# Editing a minibinder against a DUF503 protein

Our target was the DUF503 domain-containing protein from Geothermobacter hydrogeniphilus.

Target sequence: MPVAAASATARSEGWGMIVGILRLELLLHGPQSLKEKRGLLKKLIARLRNRFPISIAEVDHQDCWQRAGLGIVVVGVESAPIERLADRLEEEIAHSGLAETGLRHFELLHYSGVDDSGCI

Starting binder: HSALAERIREFLAKLGGGAEPEAIAFGIVEILKEAYELGIFSEEEVFELLREFVEEQMRAMSEYREGKISEEEARERVKEAARKIIEKIESR

Every structure and binding outcome here came from computed models of the complex, not from measurement.

## 1. Glu22 to Asp, Phe26 to Tyr

We began on binder helix 2, where Glu22 formed a salt bridge with target Arg49, and Phe26 lay on target strands around Ile21 and Val73. Predicted affinity after both edits stood above that of the starting design, so this mutant became the parent.

Asp22 kept the bridge and added a hydrogen bond to the target's Ile56 backbone, while Tyr26 covered much of the same hydrophobic patch. The shorter acid may have fitted better, though either edit could have helped.

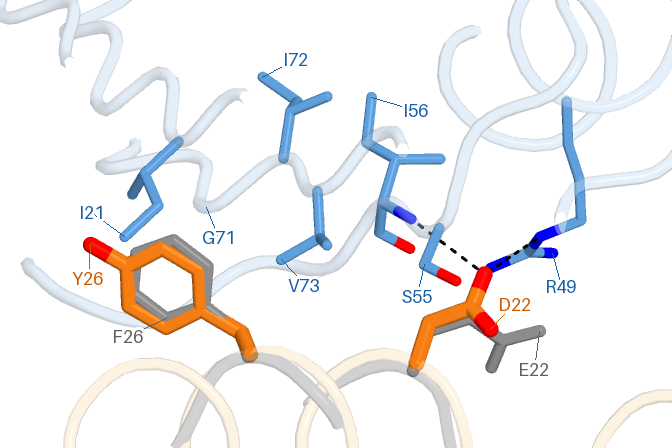
Glu22 to Asp and Phe26 to Tyr, with old side chains gray, new ones orange, and target residues, including Arg49 and Ile21, blue. The close-ups each come from a single predicted structure, whose polar contacts are dashed; the text follows the consensus of the predictions, so the two can differ.

## 2. Glu20 to Leu, Glu44 to Leu

Glu20, in a binder loop, also paired with target Arg49, while Glu44 on helix 3 touched target Gly113. In the model, the double leucine mutant performed far worse than the parent.

Leu44 kept its contact, but Leu20 made no lasting one, suggesting that the lost charge pair mattered.

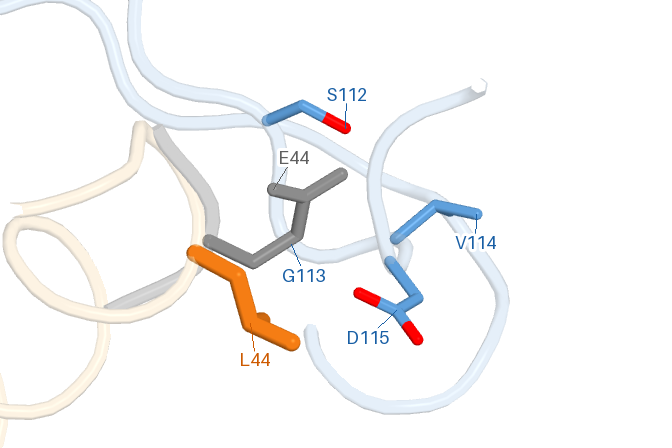
Glu44 to Leu beside target Gly113 and Val114.

## 3. Lys33 to Arg, Glu43 to Leu

Lys33 on helix 2 paired with target Glu107, and Glu43 on helix 3 hydrogen-bonded to the target's Ser112 backbone. Given these edits, the mutant was expected to fall far short of the parent.

It could not be placed reliably on the target. Leucine's side chain cannot hydrogen-bond, which offered one possible explanation.

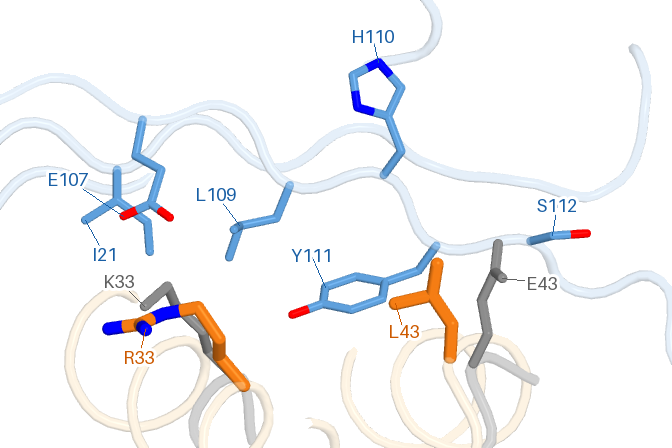
Lys33 to Arg and Glu43 to Leu, overlaid on the parent's pose near target Glu107 and Ser112.

## 4. Lys33 to Trp, Val54 to Gln

Lys33 also leaned on target Leu109, while Val54 on helix 3 met target Val3. Engineered into the parent, these edits greatly loosened predicted binding.

No trustworthy arrangement emerged. Trading a salt bridge for a bulky neutral ring may have contributed.

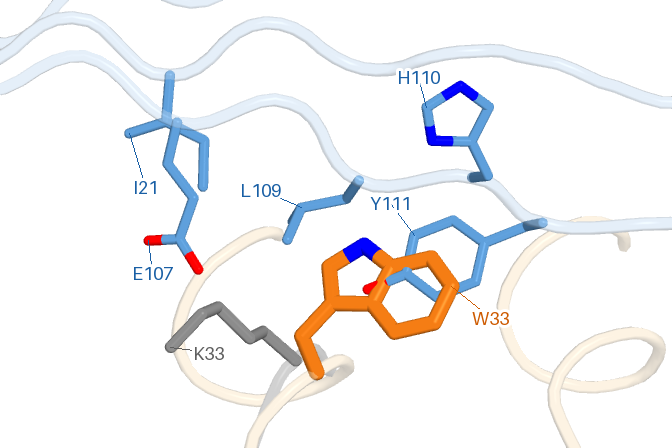
Lys33 to Trp, overlaid on the parent's pose near target Glu107 and Leu109.

## 5. Ala25 to Phe, Met58 to Leu

Ala25 on helix 2 grazed target Ser55, and Met58 on helix 3 rested against target Pro2 and Ala4. Computed affinity after these edits stood far below the parent's.

The docking was uncertain, so crowding by phenylalanine remained only a guess.

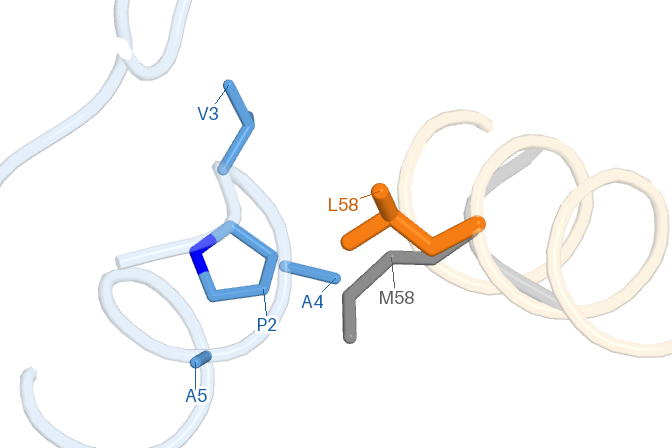
Met58 to Leu, overlaid on the parent's pose near target Pro2 and Ala4.

## 6. Phe47 to Ile, Met58 to Ile

Phe47 on helix 3 spanned target Gly16, Met17 and Tyr111 through Gly113, while Met58 met the target's N-terminus. This mutant was predicted to perform far worse than the parent.

The model settled on no convincing complex. Perhaps branched isoleucine could not replace the broad ring, although the two edits were not separated here.

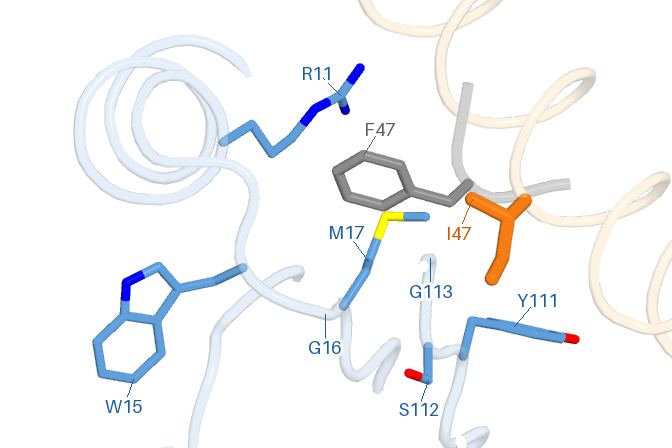
Phe47 to Ile near target Met17 and Tyr111.

## 7. Val54 to Tyr

Binder Val54 touched Val3, near the target's N-terminus. Given tyrosine there, the mutant was expected to surpass the parent, and the edit was kept.

Tyr54 lay against target Val75 instead. Its longer side chain probably reached firmer hydrophobic support on that strand.

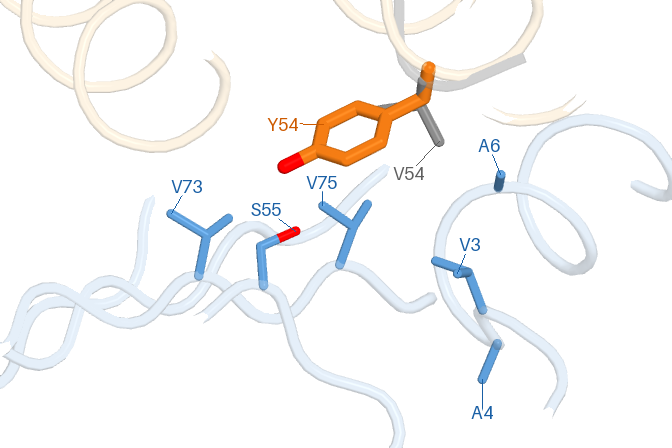
Val54 to Tyr with target Val3 and Val75.

## 8. Val29 to Ile, Val46 to Gly

Val29 on helix 2 sat against target Ile21 and Val73, and Val46 on helix 3 against target Tyr111. Together, the edits sharply loosened modelled binding.

There was no dependable geometry to inspect. Isoleucine may have crowded a snug site, or glycine may have removed packing and weakened the helix.

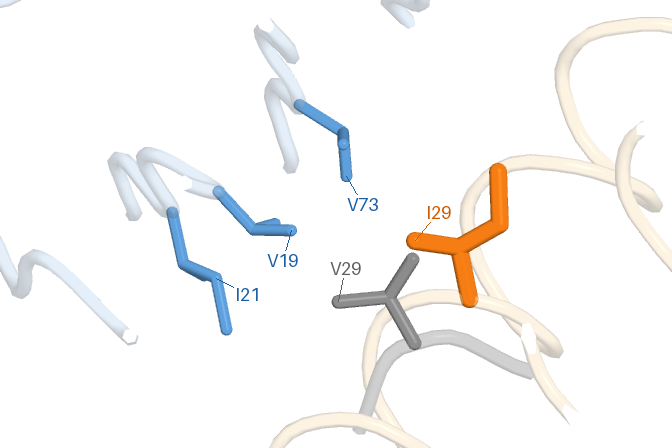
Val29 to Ile, overlaid on the parent's pose near target Ile21 and Val73.

## 9. Glu43 to Lys, Phe47 to Met

Both binder residues contacted target Tyr111 and Ser112, with Glu43 hydrogen-bonding to the serine. Predicted affinity after these edits stood far below the parent's.

The binder shifted. Lys43 bonded to the target's His110 backbone and Met47 still reached target Met17 and Tyr111, but binder Tyr36 and Val46 lost that tyrosine. The original pair likely helped hold the binder in register.

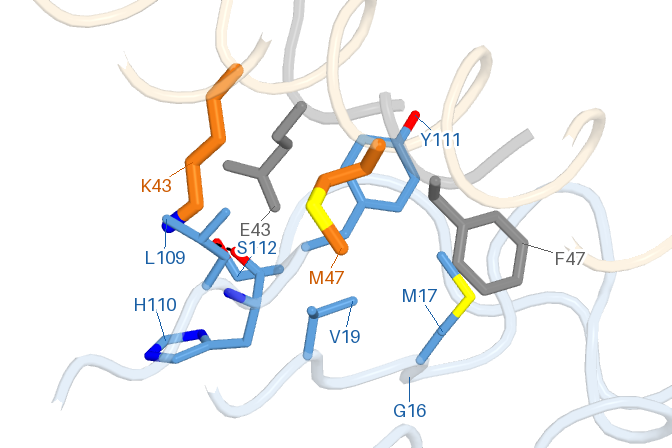
Glu43 to Lys and Phe47 to Met near target His110 and Tyr111.

## 10. Asp22 to Ala, Glu44 to Gly

Binder Asp22 held target Arg49 and the Ile56 backbone, while Glu44 now touched target Val114. In the prediction, this mutant performed far worse than the parent.

Ala22 kept only its packing on target Ile56, and Gly44 skimmed target Ser112. Binder Glu20 bridged to Arg49, apparently without offsetting the lost polar contacts or a more flexible helix.

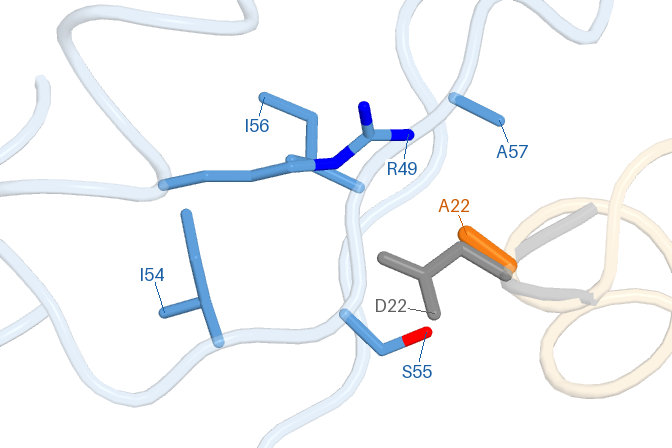
Asp22 to Ala near target Arg49 and Ile56.

## 11. Glu44 to Ser, Gln57 to His

On binder helix 3, Glu44 met target Val114, while Gln57 had no consistent partner. Given these edits, the mutant was expected to surpass the parent, and both were carried forward.

Ser44 touched target Gly113 and made a backbone-to-backbone hydrogen bond with target Ser112. His57 brushed target Ser55, to which binder Tyr54 now hydrogen-bonded. A small serine may have allowed a closer approach, but its share was not isolated.

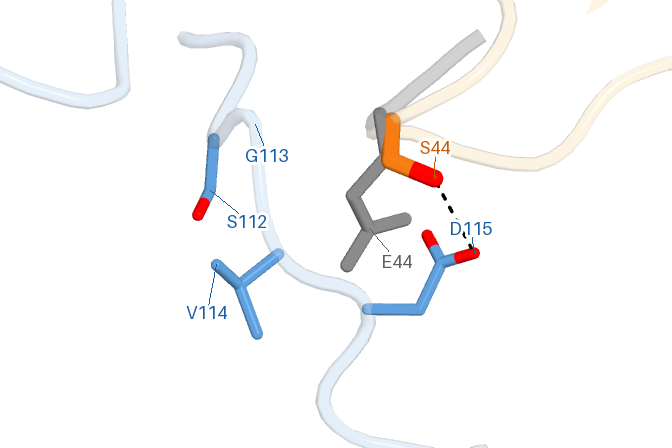
Glu44 to Ser beside target Ser112 through Asp115.

## 12. Phe47 to Gln

Binder Phe47 covered target Trp15 through Met17 and Tyr111 through Gly113. Engineered into the parent, glutamine greatly loosened predicted binding.

Gln47 hydrogen-bonded to the target backbone at Tyr111 and Gly113 but covered less of the patch. The new polar bonds seemingly could not repay the lost aromatic packing.

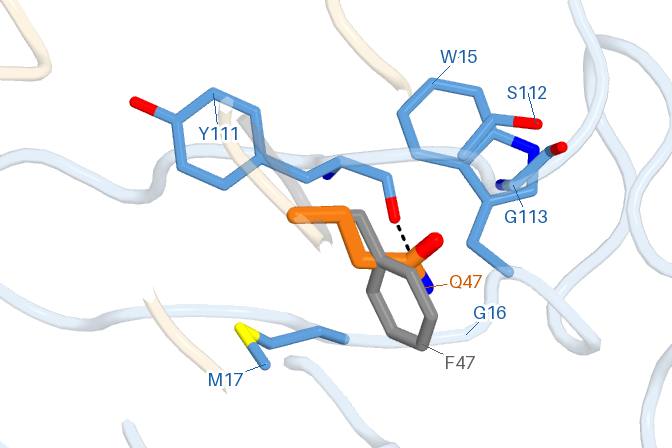
Phe47 to Gln near target Met17, Tyr111 and Gly113.

## 13. Ala25 to Leu, Ile40 to Val

Binder Ala25 only just reached target Ser55 and Val73, and loop residue Ile40 made no stable target contact. Computed affinity after these edits stood above the parent's, and both stayed.

Leu25 packed against target Val73 and binder Lys14 bonded to the target's Val59 backbone, though Tyr54 lost its hydrogen bond. Val40 remained disengaged. Leucine plausibly filled a hydrophobic gap, but an indirect effect of Val40 was not excluded.

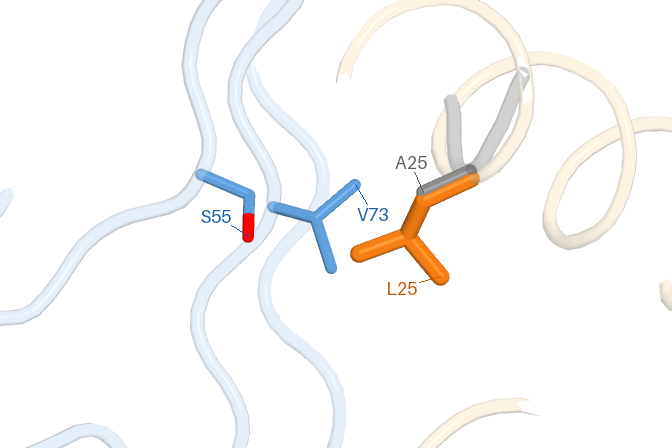
Ala25 to Leu beside target Ser55 and Val73.

## 14. Val29 to Leu

Binder Val29 nestled among target Val19, Ile21 and Val73. The leucine mutant was modelled as performing far worse than the parent.

Leu29 lost target Ile21, and binder Tyr36 lost target Tyr111. Since both side chains are hydrophobic, the site probably needed valine's compact shape.

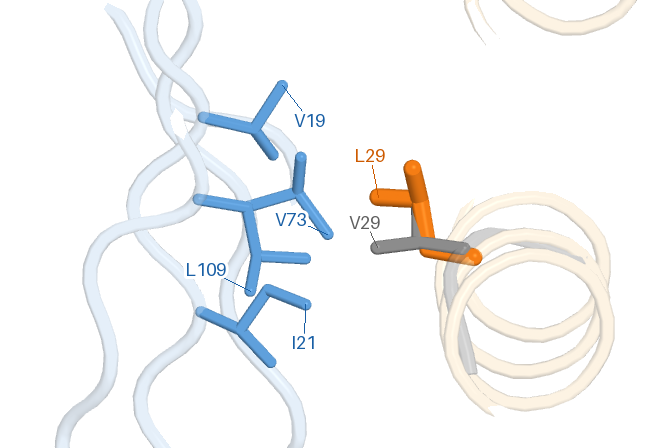
Val29 to Leu among target Val19, Ile21 and Val73.

## 15. Ser44 to Glu, Leu50 to Val

On helix 3, Ser44 touched target Gly113, and Leu50 reached target Met17 and Tyr111. Given these edits, the mutant was expected to fall short of the parent.

Glu44 found no regular partner, Val50 kept only Met17, and packing by binder Val29 and Tyr36 diminished. Valine may have been too short, or glutamate poorly accommodated.

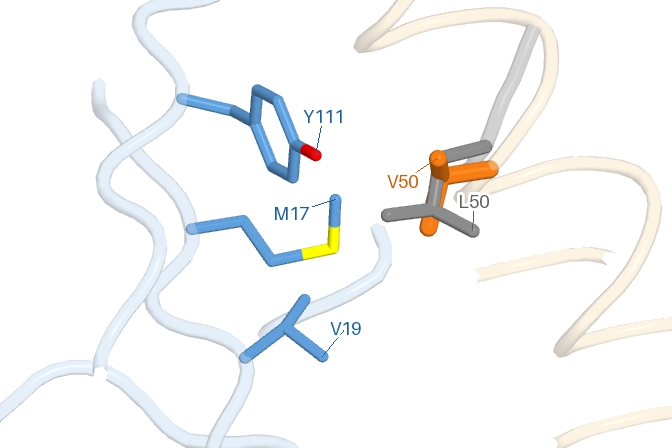
Leu50 to Val near target Met17 and Tyr111.

## 16. Phe47 to Ile

Binder Phe47 still linked the target's Met17 and Tyr111 strands. Introduced alone into this parent, isoleucine loosened predicted binding.

Ile47 retained only target Tyr111, although binder Arg51 picked up Met17. Isoleucine seemed too small to span both strands.

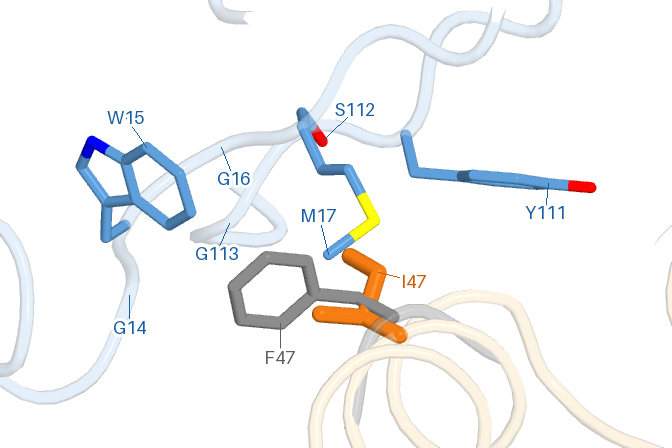
Phe47 to Ile with target Gly16, Met17 and Tyr111.

## 17. Phe47 to Ser

Here serine replaced that same ring against target Met17 and Tyr111. Predicted affinity after the edit stood below the parent's.

Ser47 touched Tyr111 and bonded to the target's Ser112 backbone, while binder Glu43 lost its own bond there. Reduced packing was again the likely cost, though the contacts did not explain why serine fell less than glutamine had in an earlier parent.

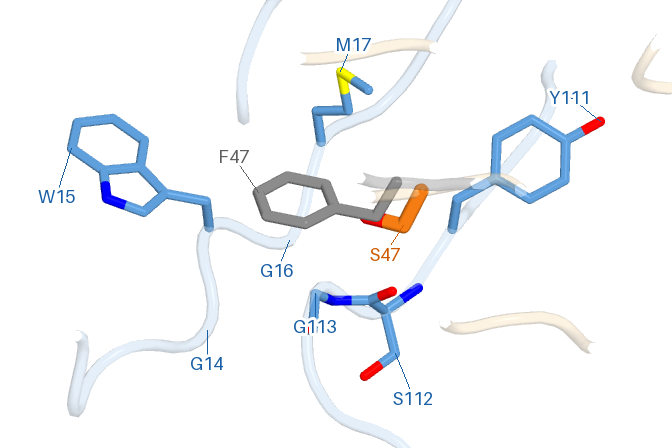
Phe47 to Ser near target Tyr111 and Ser112.

## What the predictions favored

The best design was mutant 13, predicted to bind far better than the start. It carried Glu22 to Asp, Ala25 to Leu, Phe26 to Tyr, Ile40 to Val, Glu44 to Ser, Val54 to Tyr and Gln57 to His.

Final binder: HSALAERIREFLAKLGGGAEPDAILYGIVEILKEAYELGVFSESEVFELLREFYEEHMRAMSEYREGKISEEEARERVKEAARKIIEKIESR

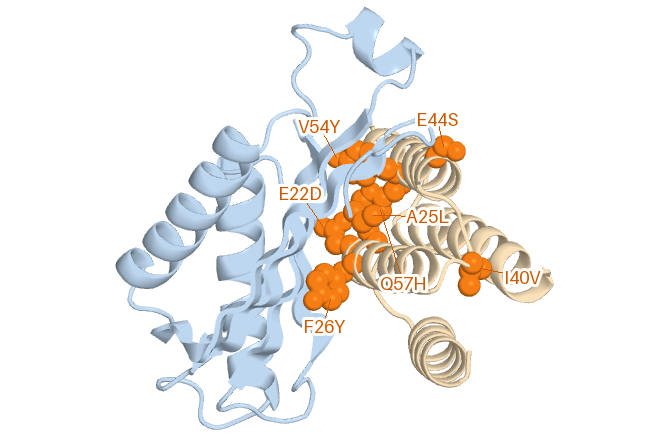
The final complex, with the target pale blue, the binder pale orange and changed side chains as orange spheres.

The predictions favored closely fitted hydrophobic packing across the target's strands. On the binder, that meant Leu25, aromatic Tyr26 and compact Val29 over the target's Ile21 and Val73 patch, and Tyr54 on target Val75. It also meant a broad Phe47 ring across target Met17 and Tyr111, supported by binder Tyr36, Val46 and Leu50.

Around this core, they favored acids at binder positions 20 and 22 facing target Arg49, Lys33 facing target Glu107, and Glu43 and a small Ser44 beside target Ser112 and Gly113, although these preferences rested on paired edits.

They disfavored enlarging Val29 or trading Phe47 for smaller or polar residues, even when hydrogen bonds were gained. Less certainly, they argued against removing salt bridges or putting glycine into helix 3.